# Tuning a minibinder against a PaaI family thioesterase

The surface this binder covers, on a PaaI family thioesterase from Alphaproteobacteria, is a helix lying beside the exposed edge of a β-sheet. The helix presents aromatic and aliphatic side chains among acidic and basic ones, while the sheet edge offers backbone groups for hydrogen bonding.

Target sequence: MAFVQCPADFDGGPEVAHGGWIAGVFDDVLGRFLTHRGVKSVTATLSVSFLMPVPVARPLVLRTRVLSREGRRITMAGALRLEDEHQDRATAEGVWVERRPDHFERHRAQMSADRPDTP

Starting binder, 87 residues: DVFEFLVEYDEDNGVYVVFVDDLVEYLLKKNDGDLKKTIKEIKKIRKKIKKNGKSDKAKIYVRALKVAIEEMEEYGSDWNVVVIFPR

This is the structural model for those sequences.
Amino acid sequence: MAFVQCPADFDGGPEVAHGGWIAGVFDDVLGRFLTHRGVKSVTATLSVSFLMPVPVARPLVLRTRVLSREGRRITMAGALRLEDEHQDRATAEGVWVERRPDHFERHRAQMSADRPDTP
Amino acid sequence: DVFEFLVEYDEDNGVYVVFVDDLVEYLLKKNDGDLKKTIKEIKKIRKKIKKNGKSDKAKIYVRALKVAIEEMEEYGSDWNVVVIFPR
């Protein structure tokens, strides 16, 4: 049997994804998008609108864009549809916060800045 | 294999996730924002991979590129496209 008959419907339940799965997909994919762009981040807020049932066993298209960036706060939008449809079945908007050390106890005056394992 | 980096498996959600945005961004920049030229190049890349790529991940990527082309023809480059496939 090919992979088509595997439990792609997950647990023999309905073919429709529940809201937690949809929210998880938005959170994971939008976060991965930022990581692919070199931005380590954590989710601060995520708001999801569930417009129509979402099948889990069919290819989906997630569109994403950055709406704004104010310092370390990155506001993003997401929209999810079936591959062969134009209508969004769910949408999301959220804020990610970039996590990087802005305040190191490093001294900038010397070329021999505090590096524990280098000369 | 380059497709191991381009087609990611999301264990938590049981899906393959394909990011095509790096390729699109690179080609748009190379072409000075010329969307039609960029779409033509992506179509050529897709055709070449479809002809030569035999792995499951290559086939998934080819399908993701088709979606990206259609999205850019409909909406331009305002959105970054991620394609999600069931396992």
């Amino acid at each position: 049997m090919a992979f088509v008959q595997c439990p792609a419907d997950f647990d023999g339940g309905p073919e429709v994804a529940h809201g937690g799965w949809i929210a998880g997909v938005f959170d994971d994919v939008l976060g991965r998008f930022l990581t692919h762009r070199g931005v380590k981040s954590v989710t601060a807020t995520l708001s999801v609108s569930f417009l129509m049932p979402v099948p889990v066993a069919r290819p989906l298209v997630l569109r994403t864009r950055v709406l704004s960036r104010e310092g370390r706060r990155i506001t993003m939008a997401g929209a999810l549809r079936l591959e062969d449809e134009h209508q969004d079945r769910a949408t999301a908007e959220g804020v990610w916060v970039e996590r990087r050390p802005d305040h190191f106890e490093r001294h900038r005056a010397q070329m021999s800045a505090d590096r524990p394992d280098t000369p | 294999d380059v497709f191991e980096f381009l087609v990611e498996y999301d264990e938590d959600n049981g899906v393959y996730v394909v990011f095509v945005d790096d390729l699109v961004e690179y080609l748009l920049k190379k072409n000075d924002g010329d969307l039609k030229k960029t779409i033509k190049e992506i179509k050529k890349i897709r055709k070449k991979i479809k002809k030569n790529g035999k792995s499951d991940k290559a086939k998934i990527y080819v399908r993701a590129l088709k979606v990206a082309i259609e999205e850019m023809e409909e909406y331009g480059s305002d959105w970054n496209v991620v394609v999600i496939f069931p396992r």

At the start, binder N80, V82 and I84, in the third strand, pair with the backbone of target T64, L62 and L60. The binder's first two strands and their connecting loop lie along the target helix from W21 to H36, and binder D21 and E25 form salt bridges with target R37.

All structures and binding effects here are computed predictions; none was measured in a lab. Each mutant is made from, and compared with, the best design so far, called the parent. Swaps always refer to binder residues.

## D12R/Y16V

The D12R/Y16V mutant is more likely to bind, by the model, and becomes the parent. Binder D12, in the loop after the first strand, sits close to the like-charged target D28. Arginine turns that repulsion into a salt bridge, although it also approaches target R32. Binder position 16, in the second strand, has no stable target contact with either side chain. The charge reversal is the likelier explanation, but the swaps are not tested separately.

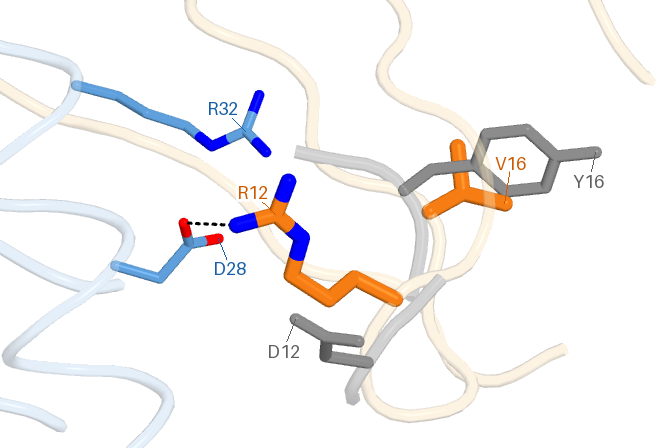
D12R/Y16V with target D28 and R32, showing old side chains in gray, new ones in orange and target residues in blue. Each close-up shows one of several predicted models, with close polar atoms joined by dashes; the text follows the consensus of the predictions, so the two can differ.

## N80F

N80F is computed to be unfavorable, so the parent stays. Both side chains lie against target F33, and the backbone pairing with target T64 survives. Phenylalanine, however, gives up the asparagine's packing against T64 and its additional hydrogen bond to that residue's backbone. In this background, the ring apparently does not repay the loss.

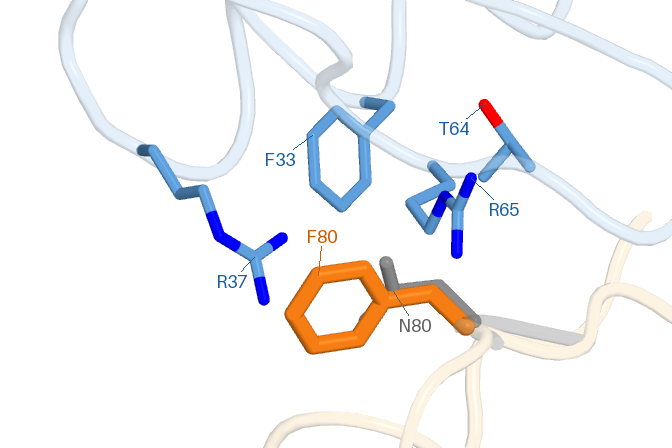
N80F with target F33, R37, T64 and R65.

## L6I/I60M/N80F

L6I/I60M/N80F is computed to be favorable, and all three swaps carry forward. Binder F80 makes the same contacts as in the single mutant. In the first strand, I6 just grazes target H36, where leucine had no stable contact, and position 60 in the binder's third helix stays off the interface. Elsewhere, binder V17 settles against target V29, while binder D22 loses its links to target H36 and R37.

Since N80F alone is unfavorable, the difference comes from adding L6I/I60M. The pair may adjust how the binder sits, but their own contacts explain little.

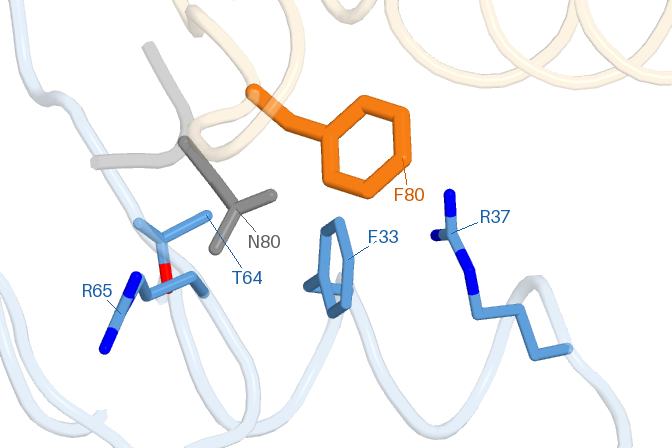
The N80F swap of L6I/I60M/N80F, with target F33, R37, T64 and R65.

## Y75N

With Y75N, the design is more likely to bind, by the model, and this mutant becomes the parent. The tyrosine, in the binder's third helix, only brushes target H86, and the asparagine only brushes target R63. Nearby, binder W79 gains contact with target G78. Removing a bulky ring may let the tryptophan settle more closely on the sheet.

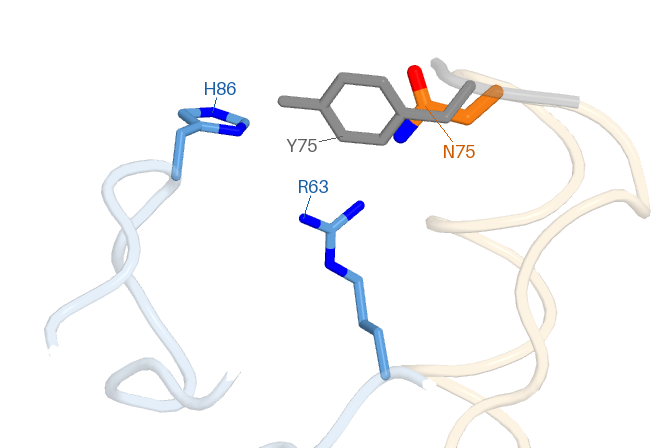
Y75N with target R63 and H86.

## V15N/V81I/V83F

V15N/V81I/V83F is computed to be strongly unfavorable and is dropped. The larger third-strand residues actually reach more of the target: I81 adds target R63, and F83 lies against target P59, V61 and E83. In the second strand, though, N15 loosens the valine's contact with target W21, and binder E8 loses its bonds to target R32 and H36. Extra bulk at the sheet seems not to compensate for a weaker hold on the helix.

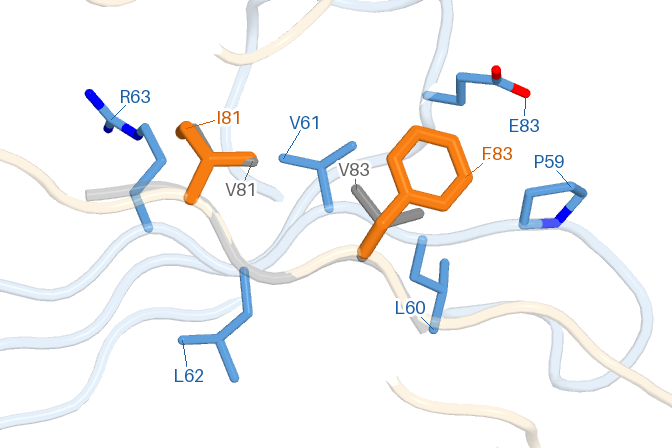
V81I and V83F with target P59, L60, V61, L62, R63 and E83.

## R12G

R12G leaves the design less likely to bind, by the model, and is not kept. In the current parent, binder R12 forms its salt bridge with target D27. Glycine has no side chain to replace it, and binder E8 also lets go of target R32 and H36. The lost charge pair is a plausible cause, perhaps compounded by a more flexible loop.

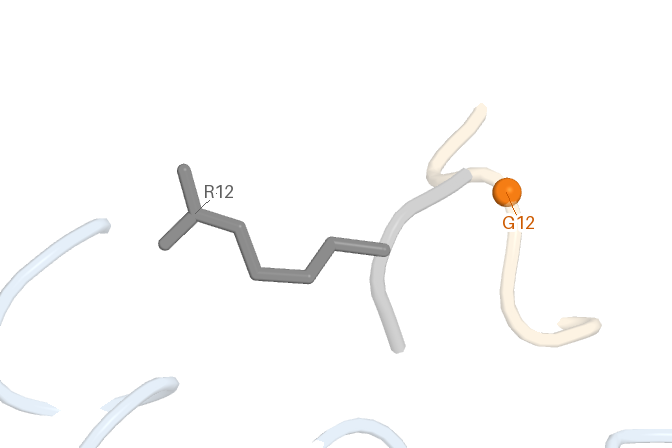
R12G, with the old binder laid onto the new pose and no target residue close enough to draw.

## E25D/D78S/I84V

The E25D/D78S/I84V mutant is computed to be unfavorable, leaving the parent in place. Shortening E25 in the binder's first helix breaks its salt bridge with target R37. Binder V84 keeps the backbone pairing with target L60 but lacks the isoleucine's packing against target L60 and L62. Binder loop position 78 is peripheral either way. E25D and I84V each remove just a methylene, so lost reach at either site could explain the result.

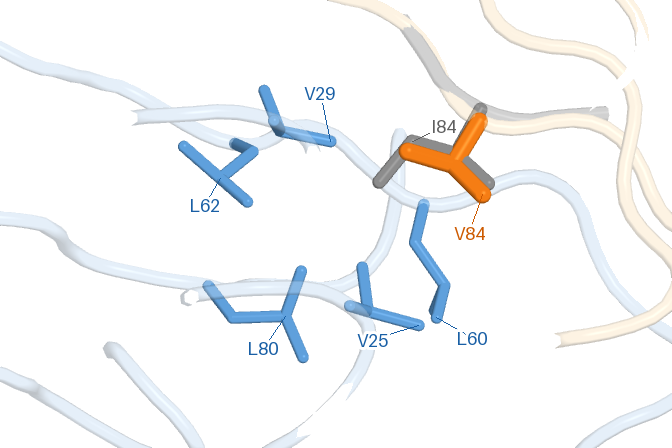
I84V with target V25, V29, L60, L62 and L80.

## N13D/G14L/D78S

By the model, N13D/G14L/D78S is less likely to bind, and it is set aside. Binder N13 makes a backbone hydrogen bond with target W21 and nestles against target W21 and V25. Aspartate keeps none of this, possibly because a negative charge is unwelcome near target D28. Binder L14 only skims W21, S78 remains marginal, and E8 loses its bonds to the target helix. N13D is the main suspect, though it is not isolated.

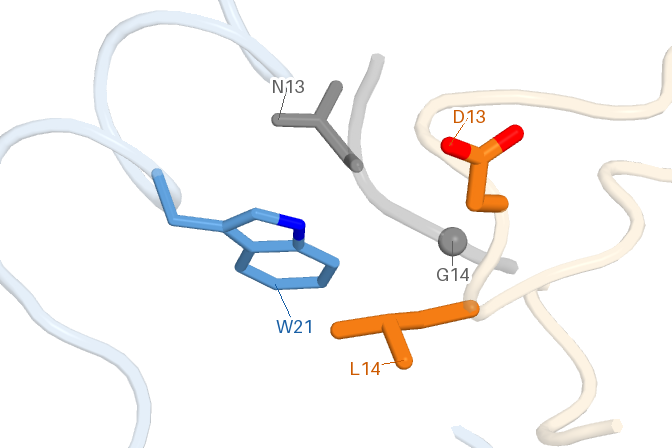
N13D and G14L with target W21, the old binder laid onto the new pose.

## E8F/R63K

E8F/R63K is computed to be unfavorable and is not carried forward. In the first strand, binder E8 forms a salt bridge with target R32 and a hydrogen bond to target H36, whereas phenylalanine merely rests against R32. In the third helix, binder R63 pairs with target E83, and lysine makes no lasting contact. Either loss could matter, and new bonds from binder R12 and N13 to target D28 apparently do not make up the difference.

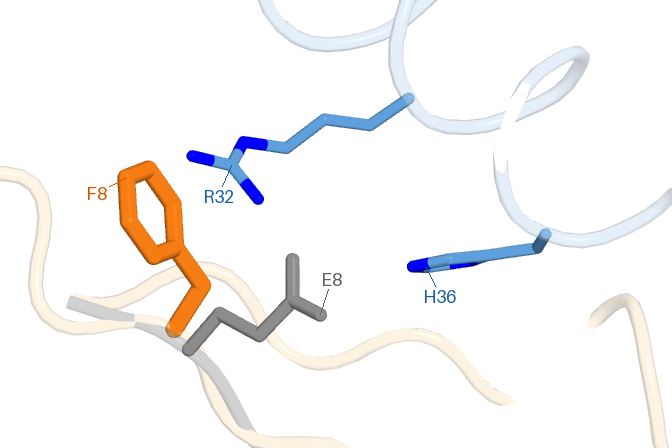
E8F with target R32 and H36.

## N13S

The N13S mutant is about as likely to bind as the parent, by the model, so asparagine stays. Serine retains the backbone hydrogen bond and packing with target W21 but no longer reaches target V25. Meanwhile, salt bridges form between binder D10 and target R32, and between binder R12 and target D28. A small neutral residue seems sufficient here, perhaps helped by those new pairs.

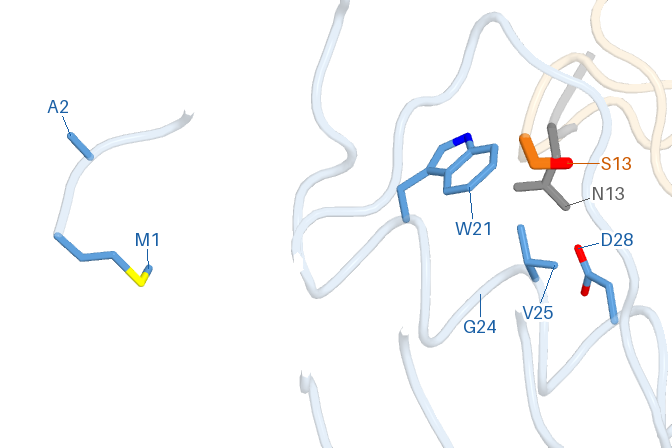
N13S with nearby target residues, including W21, G24, V25 and D28.

## W79F/F85I

W79F/F85I makes the design far less likely to bind, by the model, and is discarded. Binder W79, in the loop before the third strand, spreads across target R63, T64, R65, A77 and G78, while the smaller phenylalanine holds only R65. At the strand's other end, I85 loses the contact F85 makes with target P59. The pose shifts, and binder N13 and V15 lose interactions with target W21. These aromatics probably help fix the strand's position, although their separate contributions are unknown.

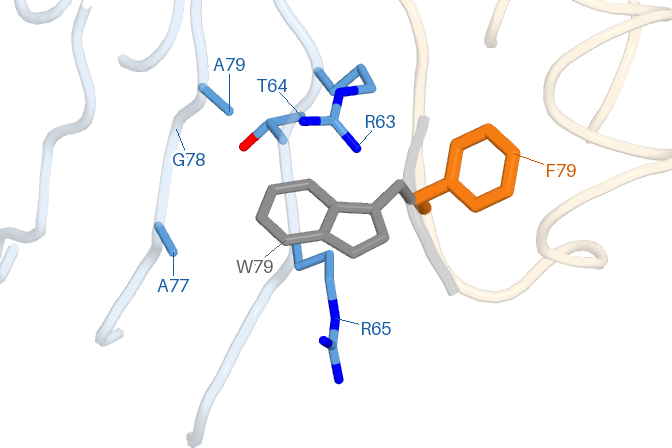
W79F with target R63, T64, R65, A77, G78 and A79.

## R12D/G14K/D78P

R12D/G14K/D78P is computed to be strongly unfavorable, and the parent stands. Restoring aspartate at binder position 12 trades the salt bridge with target D27 for a like-charge approach to target D28. Neither K14 nor P78 of the binder holds a target contact. The charge effect agrees with the earlier swaps at position 12, but proline's backbone restrictions or the loss of glycine may add to the penalty.

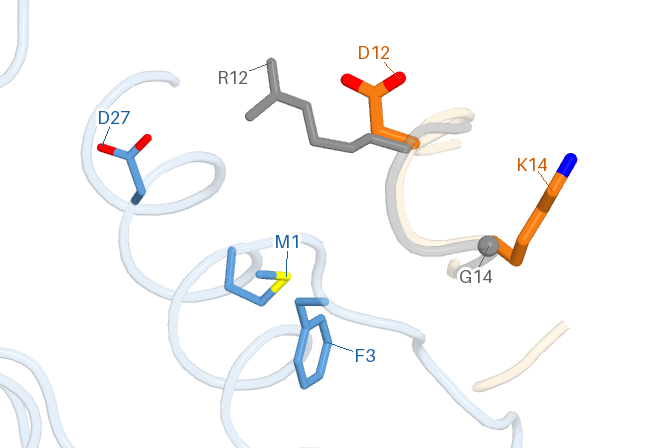
R12D and G14K with target M1, F3 and D27.

## E8D/D10E/F80W

By the model, E8D/D10E/F80W is much less likely to bind, so it is dropped. The shorter binder D8 no longer reaches target R32 or H36, and E10 loses the aspartate's contact with target D28. Binder W80 keeps target F33 and the backbone pairing, and adds packing with target T64. However, binder N13 and V17 slip off target V25 and V29. Both acidic swaps preserve charge, which suggests that side-chain length or the larger ring is the problem.

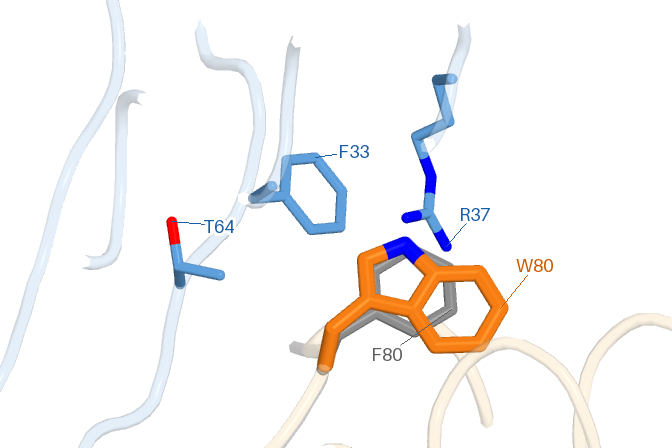
F80W with target F33, R37 and T64.

## D10S/G14S/V82S

The D10S/G14S/V82S mutant is computed to be highly unfavorable and is not kept. Binder V82 normally joins both parts of the site, touching target V29 on the helix while pairing with the backbone of target L62. Serine does neither, and binder S10 only grazes target R32. The binder moves to another pose, with S14 near the target's N-terminus and its second strand pairing with target M1 and F3. Losing a central hydrophobic side chain is a plausible trigger, though the other swaps may contribute.

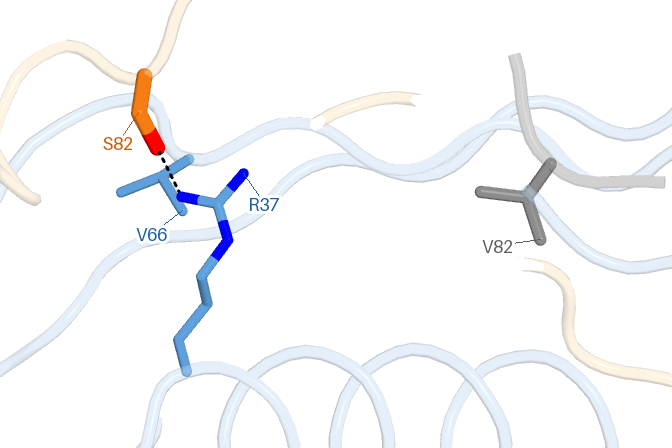
V82S with target R37 and V66, the old binder laid onto the new pose.

## D10H/R12G/G14I

With D10H/R12G/G14I, the design is far less likely to bind, by the model, and the parent is retained. Binder H10 removes the like-charge approach to target D28 but makes only glancing contact with target H18 and W21. Binder G12 loses the salt bridge to target D27, and I14 adds no contact. Binder N13 also releases target W21, and binder E8 its hydrogen bond to target H36. Together, the swaps probably reshape the loop.

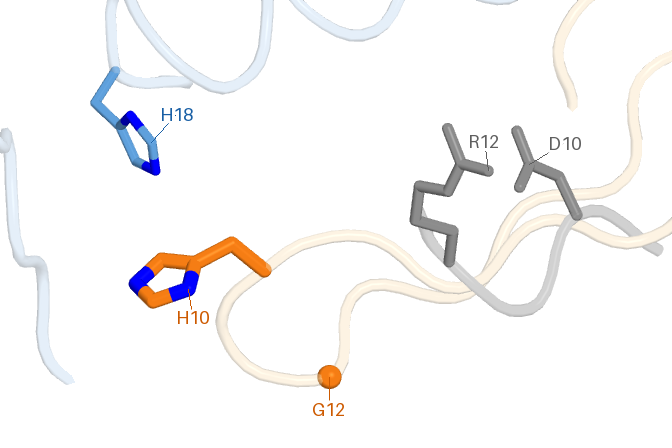
D10H and R12G with target H18, the old binder laid onto the new pose.

## N13T/R63K

N13T/R63K is computed to be roughly neutral, so the parent is unchanged. Threonine preserves the asparagine's interactions with target W21 and V25 and adds target G24. Binder K63 again loses target E83, while binder D10 and R12 gain salt bridges to target R32 and D28, respectively. This hints that E8F is the costlier half of E8F/R63K, although the gains here could mask a penalty from lysine.

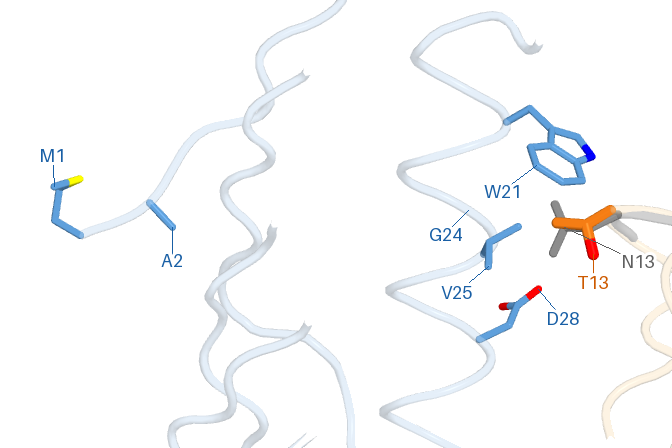
N13T with nearby target residues, including W21, G24, V25 and D28.

## The final design and what this target wants

The best design overall is the parent established by Y75N, carrying L6I/D12R/Y16V/I60M/Y75N/N80F. It is far more likely to bind than the starting design, by the model, and its interface is predicted with confidence.

Final sequence: DVFEFIVEYDERNGVVVVFVDDLVEYLLKKNDGDLKKTIKEIKKIRKKIKKNGKSDKAKMYVRALKVAIEEMEENGSDWFVVVIFPR

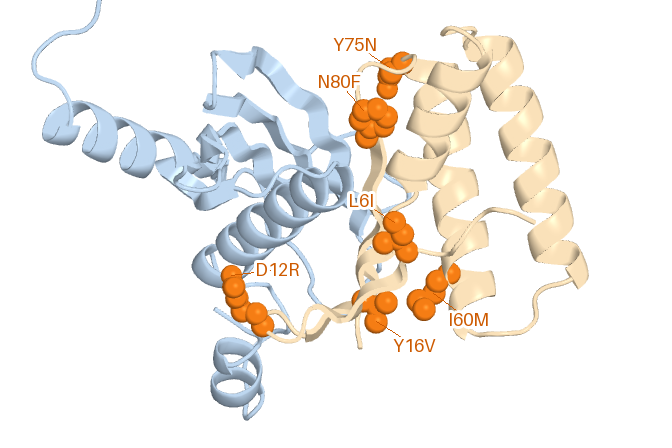
The whole final complex, with the target in pale blue, the binder in pale orange and side chains that differ from the start as orange spheres.

Along the sheet edge, the predictions favor a binder strand paired with target L60, L62 and T64, with hydrophobic side chains such as V82 and I84 and the flanking aromatics W79 and F85. Phenylalanine at binder position 80 is favored only in combination with L6I/I60M, and asparagine is preferred to tyrosine at 75.

Along the helix, they favor matched charges with enough reach: binder E8 for target R32 and H36, binder E25 for target R37, and binder R12 for target D27 or D28. Near target W21, binder position 13 accepts a small, neutral polar residue (asparagine, serine or threonine), with V15 supplying hydrophobic contact. Binder F19 and D21 also cover the helix around target F33, but are never varied.

The predictions argue against acids at binder positions 12 and 13, glycine at 12, shorter side chains at 8, 25, 79 and 84, and polar ones at 15 and 82. Most of these warnings come from combined swaps, so they are less certain for any single position.